# Nanobody substitutions at the surface of a glycoside hydrolase family 95-like protein

The binder covers a patch of short strands and loops near the C-terminal end of the target, where aliphatic and aromatic side chains lie among charged ones. The target is a glycoside hydrolase family 95-like protein from Bacteroidota, possibly a single domain of it, and the binder is a 118-residue nanobody.

Target sequence: MLLQSNGKDAVIRFLPALPSAEQWSKGKVTGMRARNGFTVDFEWDRGTLKKAQLKAGIDGICQLVLPLGMIILDENGKHLEIQYINNGVVKFNTFKGKLYQLVSRV

Starting nanobody: QVQLVESGGGLVQAGGSLRLSCAASRSSLSTYMIGWYRQAPGKQRELVADIYSSGNTAYADSVKGRFTIARDNAKNTAYLQMNSLKPEDTAVYYCNALDESNPDKVLWGQGTQVTVSS

Co-folded model of the target and the binder:
Amino acid sequence: MLLQSNGKDAVIRFLPALPSAEQWSKGKVTGMRARNGFTVDFEWDRGTLKKAQLKAGIDGICQLVLPLGMIILDENGKHLEIQYINNGVVKFNTFKGKLYQLVSRV
Amino acid sequence: QVQLVESGGGLVQAGGSLRLSCAASRSSLSTYMIGWYRQAPGKQRELVADIYSSGNTAYADSVKGRFTIARDNAKNTAYLQMNSLKPEDTAVYYCNALDESNPDKVLWGQGTQVTVSS
Repeated sequence: MLLQSNGKDAVIRFLPALPSAEQWSKGKVTGMRARNGFTVDFEWDRGTLKKAQLKAGIDGICQLVLPLGMIILDENGKHLEIQYINNGVVKFNTFKGKLYQLVSRV
Repeated sequence: QVQLVESGGGLVQAGGSLRLSCAASRSSLSTYMIGWYRQAPGKQRELVADIYSSGNTAYADSVKGRFTIARDNAKNTAYLQMNSLKPEDTAVYYCNALDESNPDKVLWGQGTQVTVSS
């Protein structure tokens, strides 16, 4: 399972069950659907998330587990208002048709 | 000009502990996420711990349960408590700060050596 969003509050989780075999150490997926109308593209390398893009299909709220070393930016690369909940979960407002980026810091 | 200064590195026996500090001069770090990277000779630099301006933390699997990152915004300082140290933790440790309100603004320290002997 490369993407999970079926839990309480539809929290998006990247790579929850990535196989440890070398053939799965690097990859890219596009167009994955998540609950609450999100379409998700993402890449990983050496078993860790490297970047992701979320497209909101509706106005609403996104909740996701923010992986080590990642930040969330709007489509222009600018700061978002983000609420930190617990256990690495973040929450932010989303608007239909807008893109949101997870990128590696530095 | 804002500078990050690391301290607290040194030589320690395996199983021991060290506490690294990362302090900023002249500017508040209250809007910054702060992280610790390490680099051993011949290896790629790796991120080991992050603390966000909110206080939320994240750790690399290799240090979970042994390292703790914390911040004290009143002192403009972040800390890395390293317990149960192993020889493989030997590296230069670098502090990094990224302004969450202006993500193009990134600060690095010059690094502090940690050496864990067996």

Numbering runs sequentially along each chain and follows no antibody scheme. All structures and changes in binding described here are predicted, and none is measured.

At the start, the nanobody's CDR2 loop lies against target Leu68 and Tyr84, while residues from all three CDRs meet target Arg105. Each step modifies the working design, meaning the best one so far.

## Step 1: Y52L, Y59N, A97L and L98N

Binder Tyr52 rests on target Leu66 and hydrogen-bonds to the Met70 backbone, and binder Leu98 lies against target Ile71 and Arg105. Binder Tyr59 and Ala97 only graze target Leu68 and Arg105, respectively.

Computed binding goes down sharply, and the variant is dropped. No reliable complex emerges. Lost packing at positions 52 and 98 is a plausible cause, though the substitutions cannot be separated.

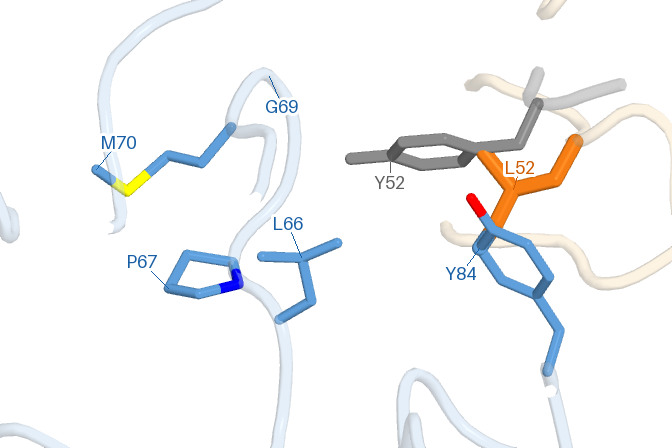
Y52L near target Leu66, Met70 and Tyr84, with the old side chain gray, the new one orange and target residues blue. Here and below, any dashes link polar atoms that lie close in one sampled model; some don't hold up in repeat predictions, and the text doesn't count them.

## Step 2: N56S, T57S, D99S and E100R

Binder Asn56 leans on target Tyr84, and the backbone of binder Glu100 hydrogen-bonds to target His79. Binder Thr57 and Asp99 have no lasting contacts.

Computed binding goes up, and this becomes the working design. The nanobody shifts, with Ser56 bonding to the backbone of target Tyr84 and Arg100 pairing backbone to backbone with target His79. Binder Asp50 trades target Leu68 and Gly69 for Tyr84, and binder Gln44 releases target Arg46. The new seating may explain the gain, which no single substitution can claim.

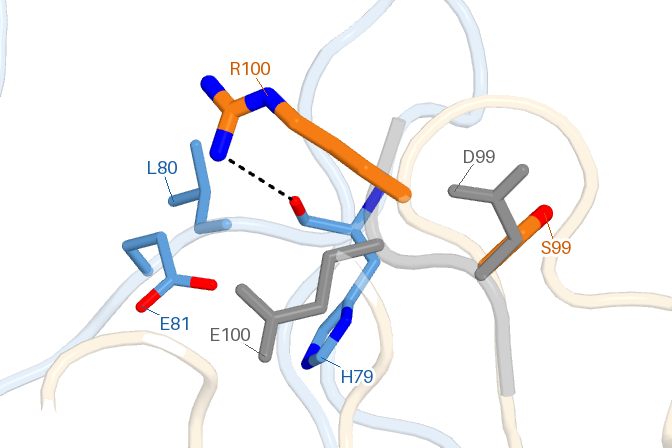
E100R and D99S near target His79, Leu80 and Glu81, with the old binder overlaid on the new pose.

## Step 3: M33L

In CDR1, Met33 touches target Ile71, His79 and Arg105.

With leucine, computed binding goes up, and the substitution is kept. Leu33 packs only against target Arg105 in this model, so the contacts do not explain the gain. A less flexible side chain may cost less to hold in place.

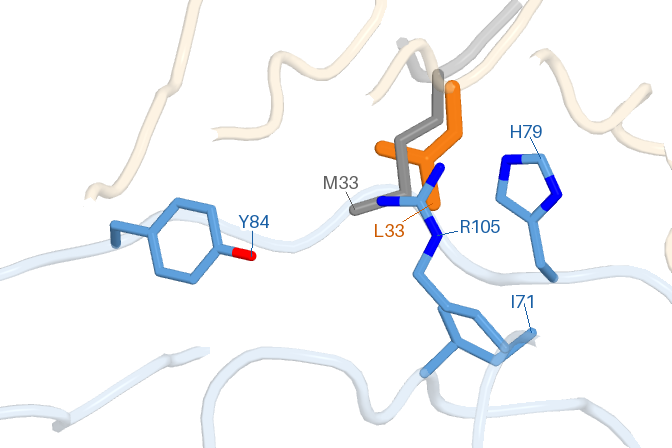
M33L among target Ile71, His79, Tyr84 and Arg105.

## Step 4: I34V, N96G, S101V and P103S

Binder Ile34 grazes target Arg105, to which binder Asn96 hydrogen-bonds. Further along CDR3, Ser101 brushes target Gly77 and Lys78, and Pro103 skims target Ile71, Leu73, Gly77 and His79.

Computed binding goes up, and all four are carried forward. Ser103 packs against target Lys78 and hydrogen-bonds to both backbone and side chain of His79, while the other new residues make no persistent contact. Serine offers hydrogen-bond donors that proline lacks, which may suit this polar loop, but its effect is not isolated.

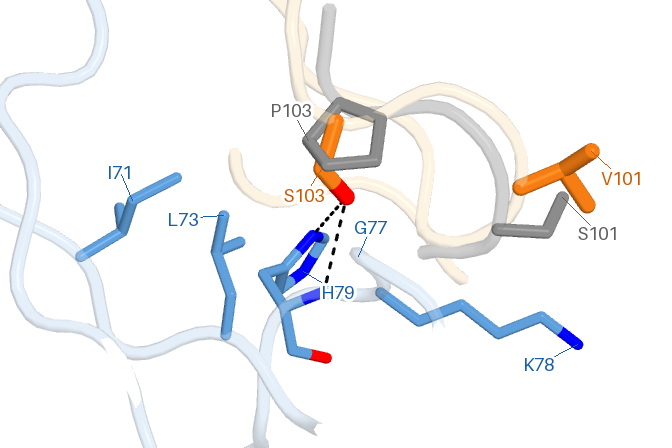
P103S and S101V beside target Gly77, Lys78 and His79.

## Step 5: Y52T, S56F, Y59F and R100S

Binder Tyr52 now lies across target Glu81, Ile82 and Tyr84. Binder Ser56 and Arg100 bond to the target backbone at Tyr84 and His79, respectively, and binder Tyr59 grazes target Leu68.

The set is rejected because computed binding goes down steeply, leaving no dependable pose. Removing a ring at position 52 and adding one at 56 could each unseat CDR2.

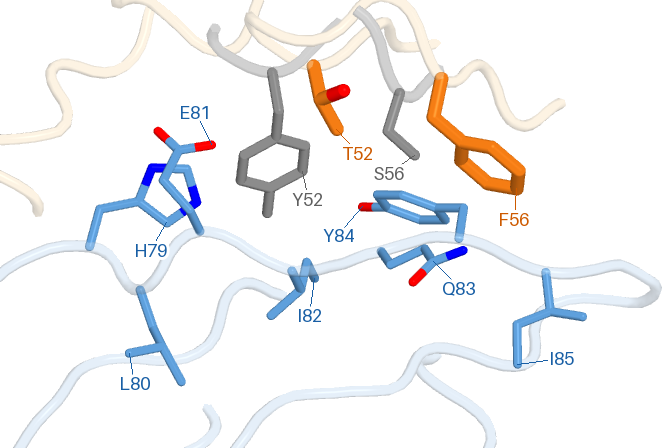
Y52T and S56F along target His79 to Ile85.

## Step 6: L33Q, Y52T, R100E and S103M

Binder Leu33, Arg100 and Ser103 all meet target His79, with Leu33 also on target Arg105 and Ser103 on target Lys78. Binder Tyr52 covers target Glu81, Ile82 and Tyr84.

Computed binding goes far down, and the working design stands. The variant cannot be placed with confidence. Losing the Tyr52 ring and the Ser103 hydroxyl may weaken both CDR2 and CDR3 contacts.

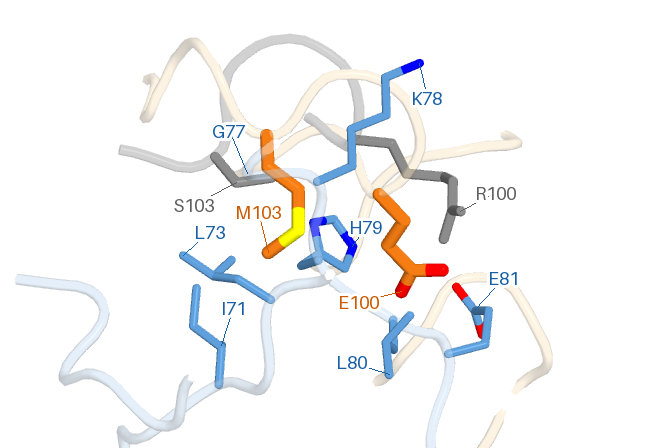
S103M and R100E near target Lys78, His79 and Glu81, with the variant overlaid on the earlier pose.

## Step 7: S54Y

Ser54, in CDR2, makes only glancing contact with target Glu81 and Ile82.

Tyrosine sends computed binding sharply down and is discarded. The ring packs against target Glu81, and binder Tyr37 gains a hydrogen bond to target Arg105, so the contacts leave the loss unexplained. The position may accommodate bulk poorly.

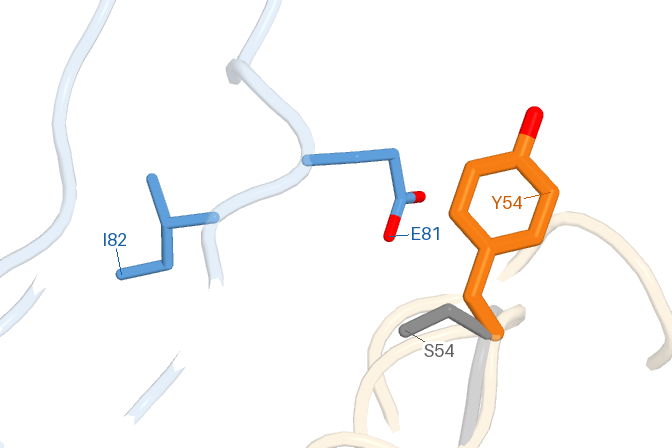
S54Y beside target Glu81 and Ile82.

## Step 8: S57A

Binder Ser57, also in CDR2, lightly touches target Tyr84.

Computed binding is essentially unchanged, and serine stays. Alanine makes the same light contact, suggesting that the hydroxyl contributes little.

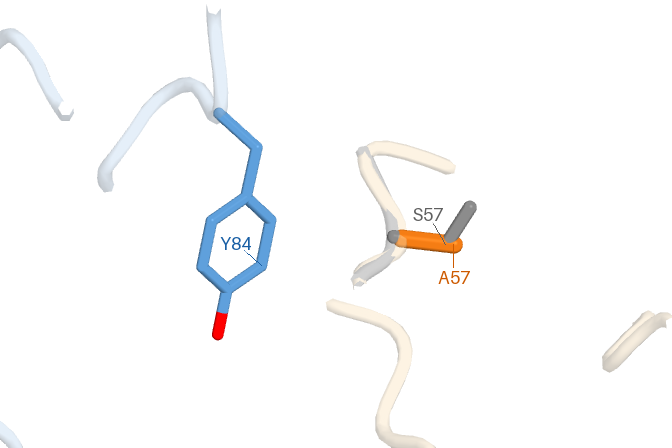
S57A beside target Tyr84.

## Step 9: Y52D, S57G, R100Q and S103G

Binder Tyr52 rests on target Glu81, Ile82 and Tyr84, the last also brushed by binder Ser57. In CDR3, Arg100 and Ser103 hydrogen-bond to target His79.

Computed binding goes down heavily, and nothing is kept. With no trustworthy pose, the cause is uncertain. Aspartate would put a negative charge near target Glu81, and the glycines may loosen both loops.

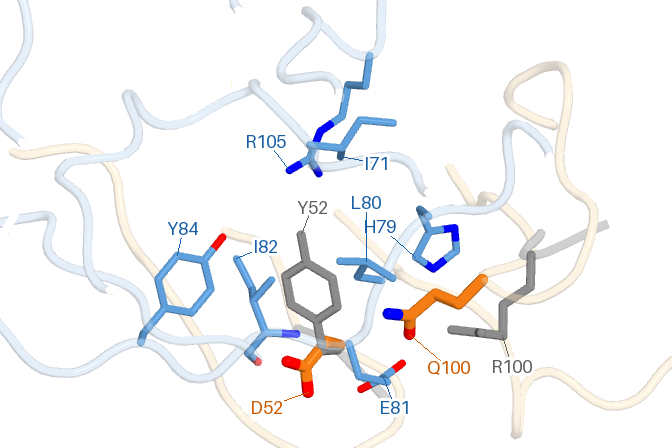
Y52D and R100Q near target His79, Glu81 and Tyr84, with the variant overlaid on the earlier pose.

## Step 10: D50M, Y52E, Y59A and L98F

Binder Asp50 forms a salt bridge with target Arg105 and a hydrogen bond with Tyr84. Binder Tyr52 covers target Glu81, Ile82 and Tyr84, while binder Tyr59 grazes target Leu68 and binder Leu98 sits on target Ile71.

Together these take computed binding far down and are dropped. Met50 lies on target Leu68 without the salt bridge, and Phe98 only skims target Arg105. Glu52 bonds to target His79 but sits near the like-charged Glu81. Poorer charge pairing and lost packing probably both contribute.

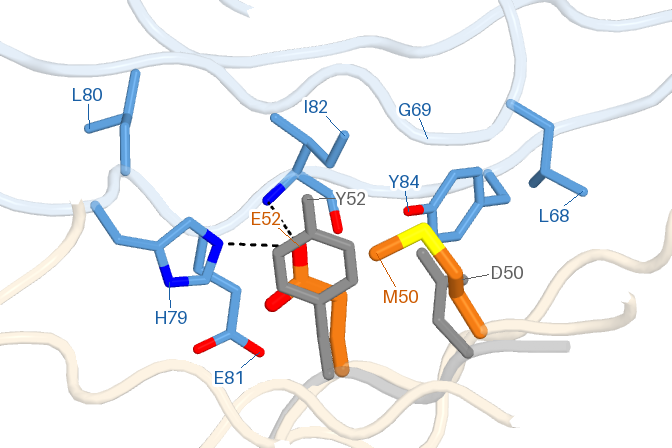
Y52E and D50M near target Leu68, His79, Glu81 and Tyr84.

## Step 11: S57A, G96N, R100Q and S103V

Binder Ser57 brushes target Tyr84, and binder Gly96 has no stable partner. Binder Arg100 and Ser103 both hydrogen-bond to target His79.

Computed binding goes down, so the working design is retained. Asn96 regains its bond to target Arg105, and Gln100 still bonds to target His79. Val103 packs against target Leu73 and His79 without serine's hydrogen bonds, a loss that may outweigh the new contacts.

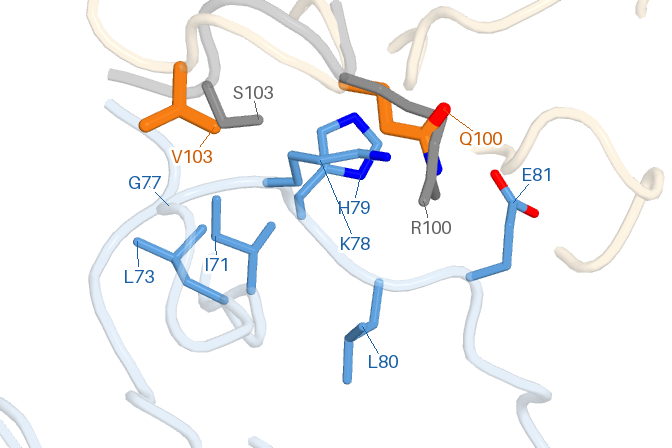
R100Q and S103V near target Leu73, Lys78 and His79.

## Step 12: T31S, D50E, S54H and S103N

Binder Thr31 has no regular contact, whereas binder Asp50 engages target Tyr84 and Arg105. Binder Ser54 grazes target Glu81 and Ile82, and binder Ser103 holds target Lys78 and His79.

Computed binding goes down by a wide margin, and the set is discarded. Yet Glu50 keeps the salt bridge, His54 bonds to target Glu81 and Ile82, and Asn103 moves to target Leu73 and Gly77. The contacts give no clear explanation, though added bulk at 50 and 54 or lost bonds to target His79 could matter.

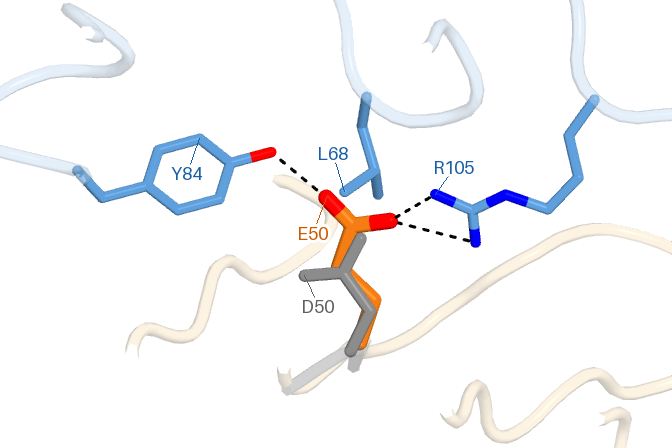
D50E among target Leu68, Tyr84 and Arg105.

## Step 13: D50Y

Binder Asp50, which links target Tyr84 and Arg105 through its carboxylate, is here replaced alone.

Computed binding goes down sharply, and aspartate stays. Tyr50 rests on target Leu68 and Val106, with neither the salt bridge nor the hydrogen bond. Hydrophobic packing apparently cannot replace a compact negative charge here.

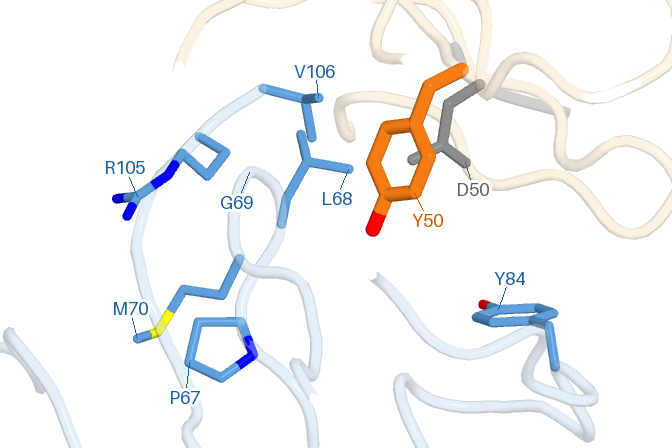
D50Y near target Leu68, Tyr84, Arg105 and Val106.

## Step 14: S56F

Binder Ser56 hydrogen-bonds to the backbone of target Tyr84.

Phenylalanine drives computed binding far down and is rejected. No credible complex is predicted, perhaps because the large ring lacks a hydroxyl and crowds the target strand. This substitution alone could account for the result of step 5.

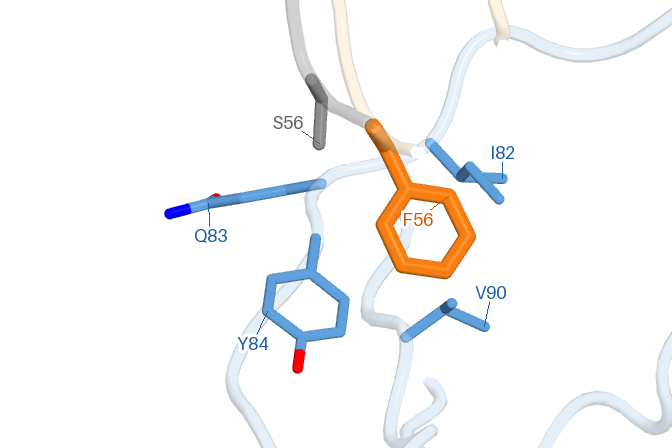
S56F near target Ile82, Gln83, Tyr84 and Val90.

## Step 15: L98G

In CDR3, Leu98 makes a hydrophobic contact with target Ile71.

Without this side chain, computed binding goes down steeply, so leucine remains. The pose becomes uncertain. Glycine probably leaves a gap over target Ile71 and makes the loop more mobile.

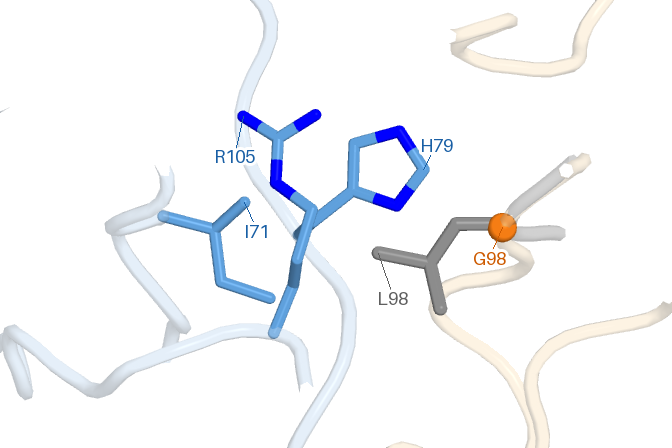
L98G near target Ile71, His79 and Arg105, with the variant overlaid on the earlier pose.

## Step 16: D50N, Y59L, S99L and R100K

Binder Asp50 pairs with target Arg105 and Tyr84, and binder Tyr59 skims target Leu68. Binder Ser99, through its backbone, and Arg100 both bond to target His79.

Computed binding goes down greatly, and the variant, which has no reliable pose, is set aside. Neutralizing Asp50 is a likely contributor, in line with step 13, although the other substitutions may share responsibility.

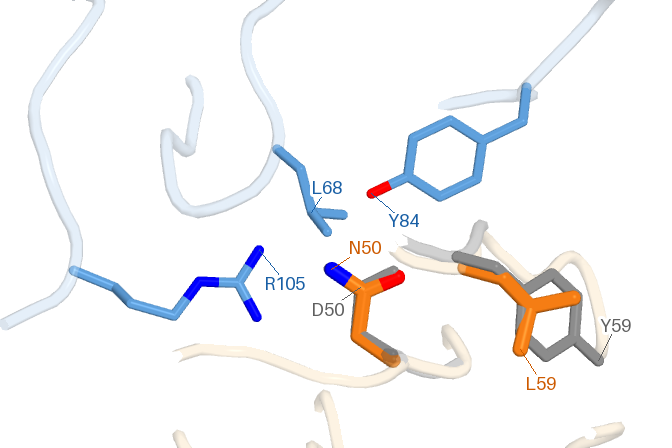
D50N and Y59L near target Leu68, Tyr84 and Arg105, with the variant overlaid on the earlier pose.

## Step 17: A58I

The methyl group of binder Ala58, in CDR2, sits against target Tyr84.

Computed binding goes down with isoleucine, and alanine is retained. Ile58 still touches target Tyr84, but binder Asp50 and Tyr52 lose their hold on that residue. The branched side chain seems to displace its neighbours, and new CDR2 hydrogen bonds to target Glu81 and Ile82 do not compensate.

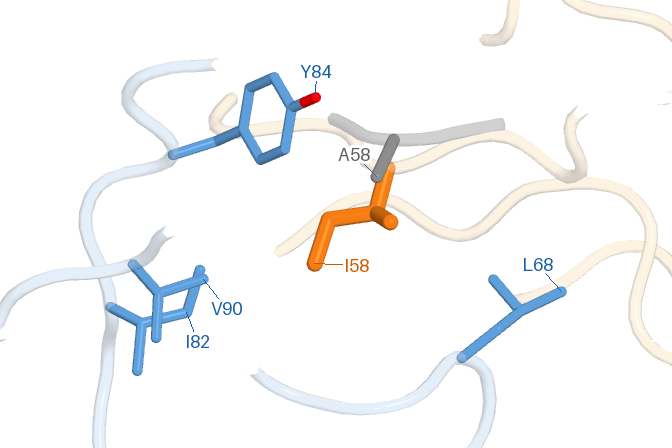
A58I among target Leu68, Ile82, Tyr84 and Val90.

## Step 18: R100H

Binder Arg100 lies against target His79 and hydrogen-bonds to its backbone.

Computed binding holds about level, and arginine stays. Histidine reproduces both contacts, which suggests that arginine's length and full positive charge are dispensable.

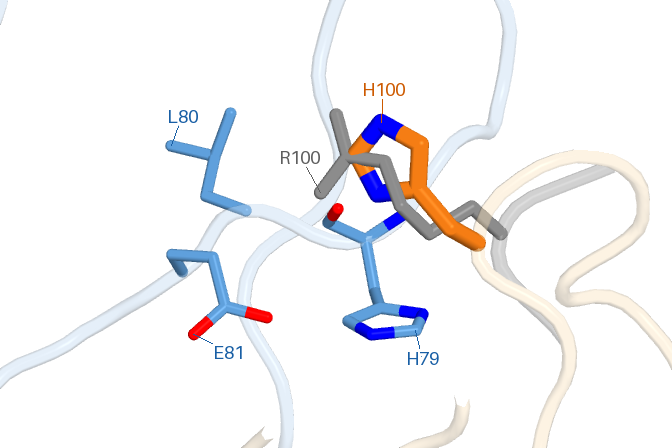
R100H beside target His79, Leu80 and Glu81.

## What the target wants from a binder

The best design is the one from step 4, with computed binding far above that of the start and a confidently predicted interface. It carries M33L, I34V, N56S, T57S, N96G, D99S, E100R, S101V and P103S.

Final nanobody: QVQLVESGGGLVQAGGSLRLSCAASRSSLSTYLVGWYRQAPGKQRELVADIYSSGSSAYADSVKGRFTIARDNAKNTAYLQMNSLKPEDTAVYYCGALSRVNSDKVLWGQGTQVTVSS

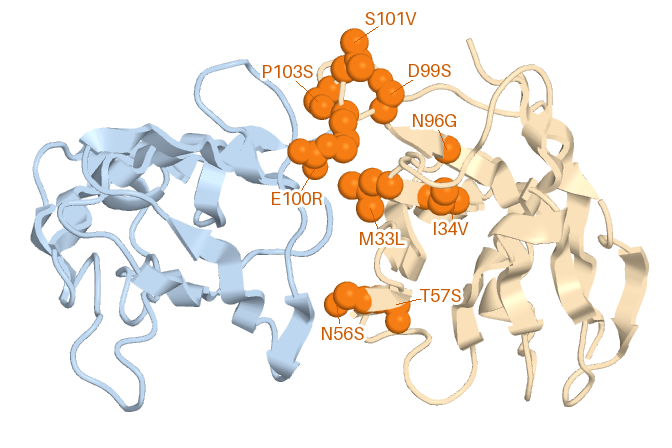
The final complex, with the target pale blue, the binder pale orange and side chains that differ from the start as orange spheres.

The predictions favor a short acidic residue at binder position 50, joining target Arg105 and Tyr84. They also favor leucine at binder positions 33 and 98, the first against target His79 and Arg105 and the second on Ile71. Binder Tyr52 appears to suit the surface formed by target Glu81, Ile82 and Tyr84, although it is never replaced alone. Around it, small residues are preferred: serine at 54, serine at 56 to reach the target backbone, and alanine at 58.

In CDR3, the predictions favor hydrogen bonds to target His79 from positions 99, 100 and 103, though the case for Ser103 rests on grouped substitutions. Position 100 accepts arginine or histidine, much as CDR2 position 57 accepts serine or alanine. The changes to avoid, judging by computed binding, are replacing binder Asp50, stripping the side chain from Leu98, adding bulk at 54, 56 or 58, and probably placing an acid at 52 beside target Glu81.